The target was an ESAT-6-like protein.

Target sequence: MAQRILITPDQVDAVAAQFRQGREESQQIIDRLNQQVQNMEGQWDGMTKQRFFQEFQEAKKSMDNFTQLLESISQELTHIANKFRQADNG

Starting minibinder: SSSSIKALFTKLYVKAFAALFKVLLKFMGDPEEAKELVIRKAKRYLSGEADIEEVEKALEEVYKEVEEES

Backbone model:
Amino acid sequence: MAQRILITPDQVDAVAAQFRQGREESQQIIDRLNQQVQNMEGQWDGMTKQRFFQEFQEAKKSMDNFTQLLESISQELTHIANKFRQADNG
Amino acid sequence: SSSSIKALFTKLYVKAFAALFKVLLKFMGDPEEAKELVIRKAKRYLSGEADIEEVEKALEEVYKEVEEES
């Protein structure tokens, strides 16, 4: 009946922090790439430029969704660890 | 080019879900409950059946890895 627990709530929180750091680092990369692409927009003309920027905007939406996933995972893990601590104390 | 970018992001999503599953297996102790949680979350971010199948395959690999550690 009892659930098997192989790691502690503190260890779960440490993993949550790793996801949060990963999300922060990913966001910094995304922001830097977006800035570089925006800087290029004024330097080129033509249909090839327009298609590239369209494809980049689609990729950016995927990157933004990925950072949202990383944050969601971090919050889920923190919530689960805290829920266990409350049950253990109560 | 768009296909290749999409494939890259699918692999990143799969890695994130595999990491989540590994923690849940070690913390929750019920493999089926952990799998259901991860698949439910994956379906919020991935719309294709092939992408979900790739997640399921990665979770199977994680299950074997954790089983060997115990």

All structures and changes in binding here came from computation on predicted interfaces, not from measurement.

We began with K41H in the binder's second helix. K41 lay against the target's L69, hydrogen-bonded to S72 and formed a salt bridge with E76. The binder bearing K41H was predicted to underperform the starting design, our current lead. It could not be placed reliably; histidine, shorter and mostly uncharged, probably could not replace lysine's polar links.

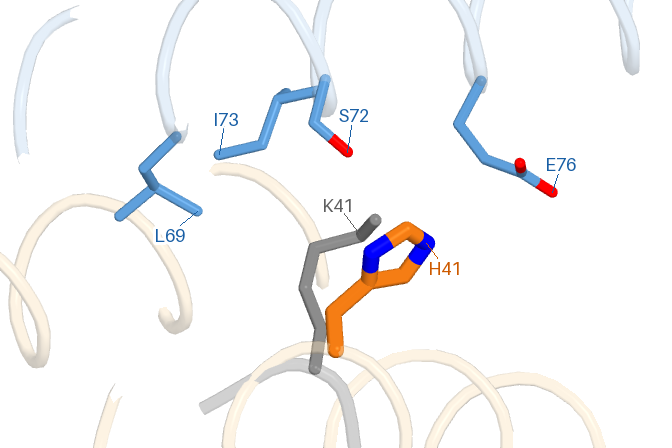
K41H beside the target's L69, S72, I73 and E76, with the old side chain gray, the new one orange and target residues blue. In every panel, a dashed line is a polar contact in that particular model; a bond that most other predictions lack is treated as absent in the text.

The next step paired L12I with L37W. L12, in the binder's first helix, rested on the target's F66, while L37, in the second, grazed E76. Predicted binding trailed the current lead's by far. No dependable complex emerged, so either isoleucine's branching or tryptophan's bulk might have been responsible.

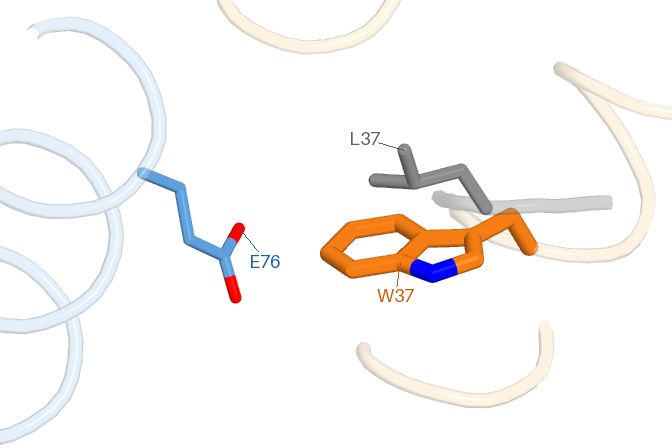
L37W near the target's E76.

Consider A16L, at a first-helix alanine that brushed the target's F19, F66, L69, L70 and I73. Predicted affinity was neither raised nor lowered appreciably. Leucine settled against the target's F66, L69 and L70, but the binder's V23 lost touch with V12, perhaps offsetting the gain.

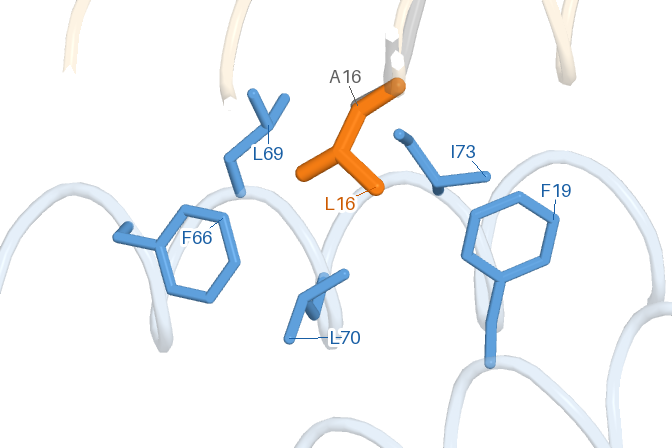
A16L among the target's F19, F66, L69, L70 and I73.

Then came L20I with Y45H. The binder's L20, in the first helix, met the target's I73 and L77, and Y45, in the second, met L69. This binder underperformed the current lead in the prediction. Its placement was uncertain, and the loss could not be assigned to either substitution.

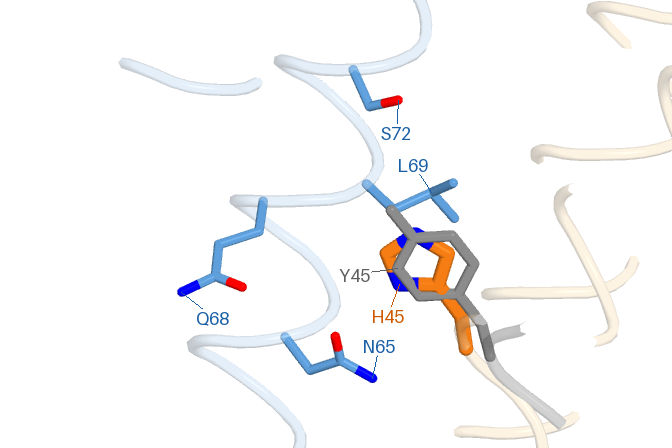
Y45H beside the target's N65, Q68, L69 and S72.

L20M changed only that leucine facing the target's I73 and L77. Modelled binding far surpassed the current lead's, and this variant took over. Methionine touched the target's I73 and E76, while the binder's L24 picked up L77. A flexible, unbranched chain probably let the helices fit together more closely.

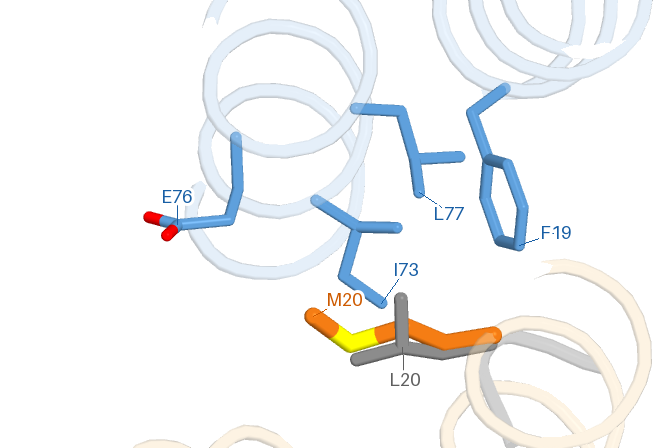
L20M with the target's F19, I73, E76 and L77.

Take F27M, in the binder's first helix, where the ring nestled among the target's I7, T8, P9, V12, I80, A81 and F84. Expected affinity was lowered. Methionine let go of the target's T8 and I80, although the binder's L24 gained I80. This largely hydrophobic pocket seemed better filled by a broad ring.

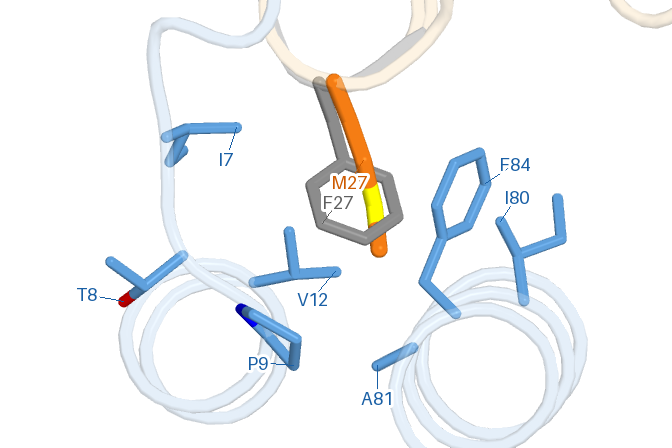
F27M amid the target's I7, T8, P9, V12, I80, A81 and F84.

Another step combined L37K, K41R and S70Y. The binder's L37 skimmed the target's E76 and I80, K41 held S72 and E76 while touching L69 and I73, and the terminal S70 had no lasting partner. This binder was predicted to underperform the current lead badly. Yet K37 gained a salt bridge to the target's E76, R41 kept the polar links while losing I73, and Y70 reached L6. The contacts did not explain so large a drop.

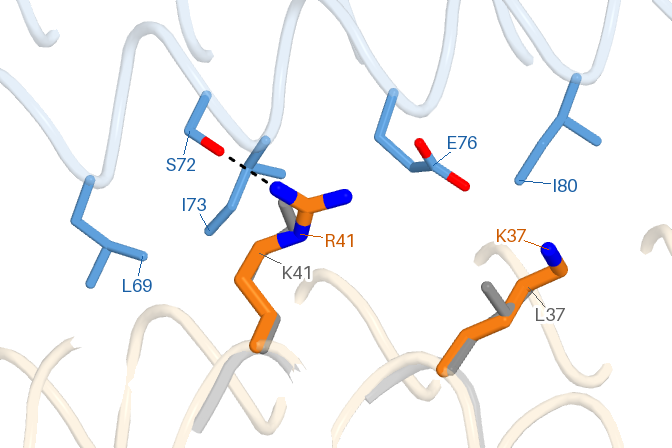
K41R and L37K facing the target's L69, S72, I73, E76 and I80.

V23T, Y45F and S70Q followed. The binder's first-helix V23 touched the target's V12, V15 and L77, Y45 touched Q68 and L69, and S70 was free. Computed binding surpassed the current lead's, and all three were carried forward. T23 kept the target's V12 and V15 but not L77, Q70 brushed I5, and both F45 and K41 now pressed against S72. Losing the tyrosine hydroxyl may have allowed a closer fit, though no substitution could be credited alone.

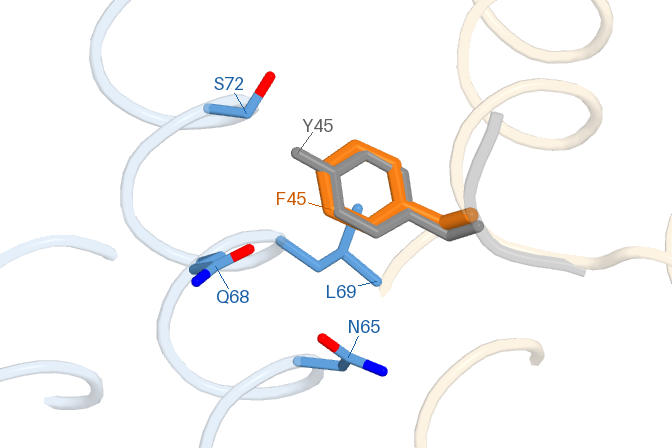
Y45F beside the target's N65, Q68, L69 and S72.

Now take A16D, F17Y and A19M, all in the first helix. The binder's A16 bordered the hydrophobic patch around the target's F66, F17 touched L69, and A19 grazed F19. Predicted affinity was sharply lowered. D16 met the target's F19 and L69, Y17 added I73 and M19 leaned on F19, while the binder's K41 lost L69 and I73. Burying aspartate's charge among oily side chains was a plausible cost, though it was not tested separately.

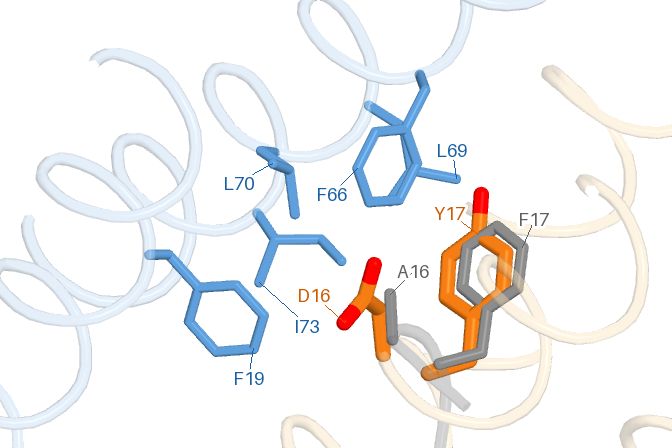
A16D and F17Y with the target's F19, F66, L69, L70 and I73.

L12A and F45A shortened the binder side chains that covered, respectively, the target's F66 and its Q68, L69 and S72. The binder bearing both fell far short of the current lead in the model. A12 still reached the target's F66, but A45 only grazed L69, and the binder's Y13 lost its hydrogen bond to the S62 backbone. Reduced hydrophobic coverage probably hurt.

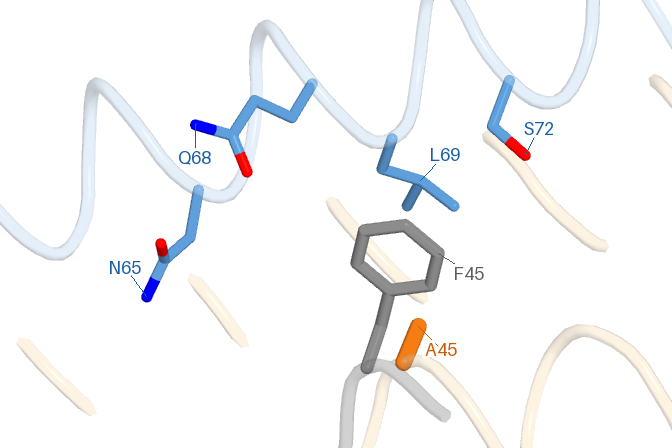
F45A opposite the target's N65, Q68, L69 and S72.

The following step brought F17V, T23S and F27W. The binder's F17 had rested on the target's L69, T23 on V12 and V15, and F27 in the pocket by I7 and F84. Predicted binding lagged far behind the current lead's. The model found no trustworthy arrangement; the smaller residues may have left gaps, or tryptophan may have crowded the pocket.

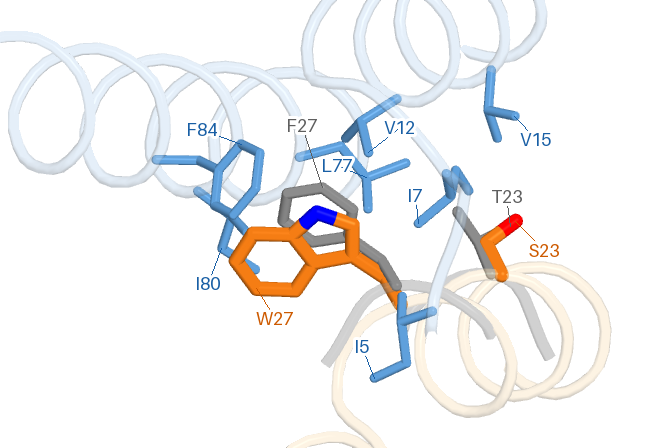
F27W and T23S with the target's I5, I7, V12, V15, L77, I80 and F84.

Consider K26L, at a first-helix lysine touching the target's I7. Computed affinity was essentially unchanged, and the current lead stayed. Leucine contacted the target's L6 and I7 and made a backbone-to-backbone hydrogen bond with L6. Such a bond needs no particular side chain, and lysine's charge appeared dispensable here.

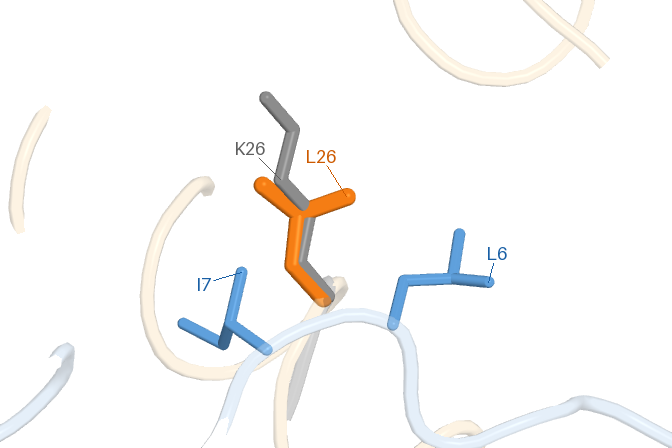
K26L beside the target's L6 and I7.

K41L replaced the lysine that bonded to the target's S72 and E76 and lay along L69 and I73. This binder was expected to do far worse than the current lead. Leucine retained only nonpolar contact with the target's S72 and I73, and the binder's Y13 lost its bond to S62. As with histidine, the likely cost was losing a long, positively charged side chain.

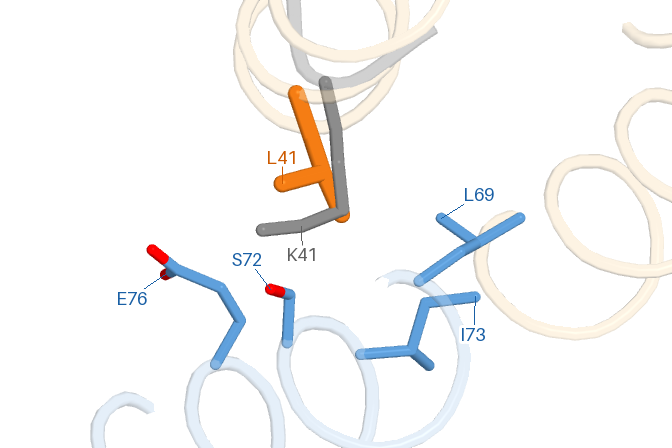
K41L facing the target's L69, S72, I73 and E76.

F45L removed the binder ring covering the target's Q68, L69 and S72. Modelled binding trailed the current lead's. Leucine lost the target's Q68, and the binder's K41 lost nonpolar contact with L69, S72 and I73, although F17 gained I73. The ring probably both covered the target and helped seat the lysine.

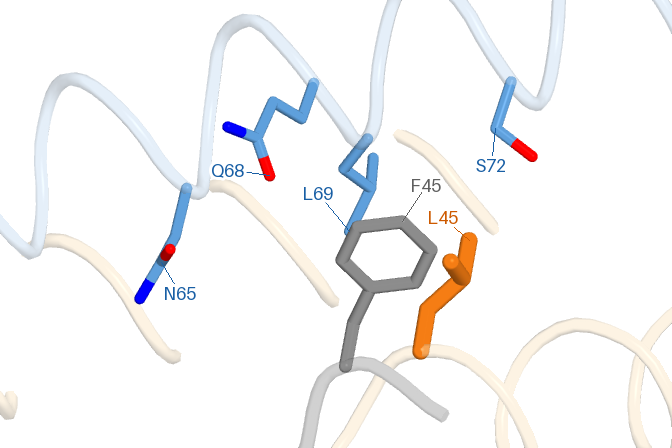
F45L near the target's N65, Q68, L69 and S72.

Take F9Y, T23Y and K41N together. The binder's first-helix F9 lay on the target's S62, M63 and F66, T23 on V12 and V15, and K41 bonded to S72 and E76. Predicted affinity dropped steeply. The complex could not be modelled with confidence. Asparagine cannot form the salt bridge, but either tyrosine might also have interfered.

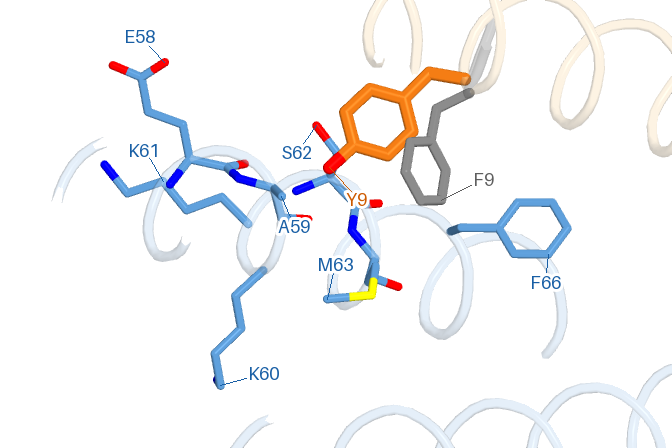
F9Y laid onto the earlier design's pose, with the target's E58, A59, K60, K61, S62, M63 and F66.

F9M came with Y13K, one helical turn along. The binder's F9 touched the target's S62, M63 and F66, while Y13 touched F66 and L69 and hydrogen-bonded to the S62 backbone. The binder bearing both was predicted to outperform the current lead and replaced it. M9 preserved the ring's contacts, K13 kept the target's F66 and L69 while bonding to N65 instead, and the binder's S2 gained contact with E55. The flexible chains may have fitted better, but their contributions were not separated.

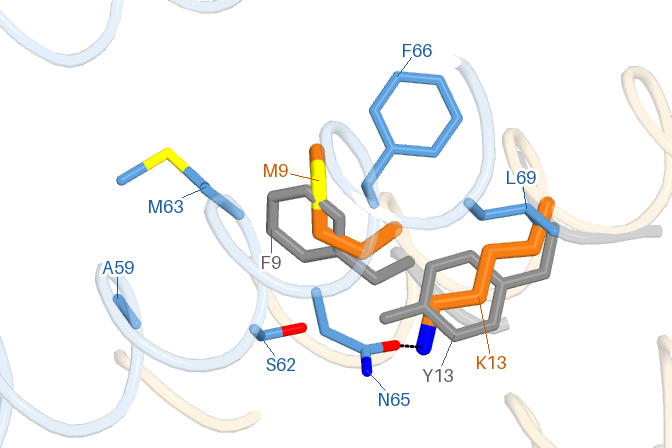
Y13K and F9M with the target's A59, S62, M63, N65, F66 and L69.

K6E was then paired with R44K. The binder's first-helix K6 formed a salt bridge with the target's E58, and second-helix R44 brushed S72. Predicted binding resembled the current lead's, so neither was kept. E6 only skimmed the target's S62, K44 had no consistent partner, and the binder's S2 lost its nonpolar contact with E55. That salt bridge apparently mattered little, perhaps because water competed for it.

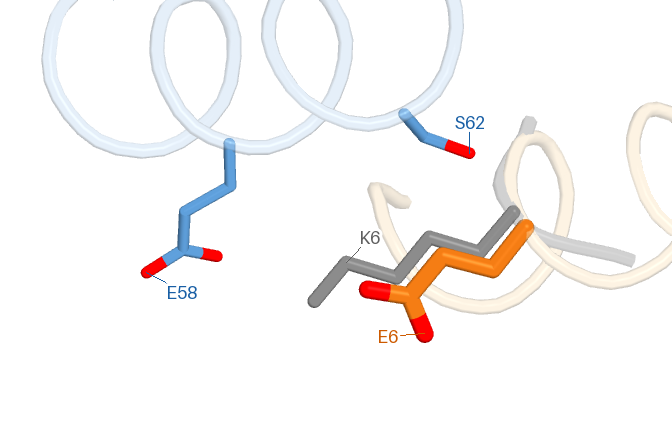
K6E near the target's E58 and S62.

The best design overall carried F9M, Y13K, L20M, V23T, Y45F and S70Q. It had a confidently modelled interface and was predicted to bind far better than the start.

Final sequence: SSSSIKALMTKLKVKAFAAMFKTLLKFMGDPEEAKELVIRKAKRFLSGEADIEEVEKALEEVYKEVEEEQ

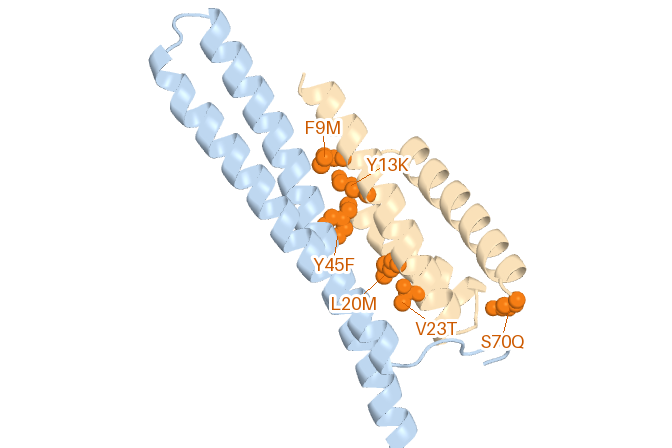
The final complex, with the target pale blue, the binder pale orange and side chains that differ from the start as orange spheres.

The predictions favored a largely hydrophobic first helix, with M9 and L12 over the target's F66, F17 on L69, L24 on L77 and I80, and the F27 ring in the pocket between I7 and F84. Flexible methionine at binder position 20, against the target's I73, gave the clearest single gain. The binder's K13, bonding to N65, and T23, against V12 and V15, were favored only alongside other substitutions. On the second helix, the predictions called for lysine at 41, linking the target's S72 and E76, and phenylalanine at 45, covering Q68 and L69.

They argued against replacing the binder's K41 or trading the rings at 27 and 45 for smaller side chains and, less certainly, against a charge at 16. Extra contacts alone did not ensure better predicted binding.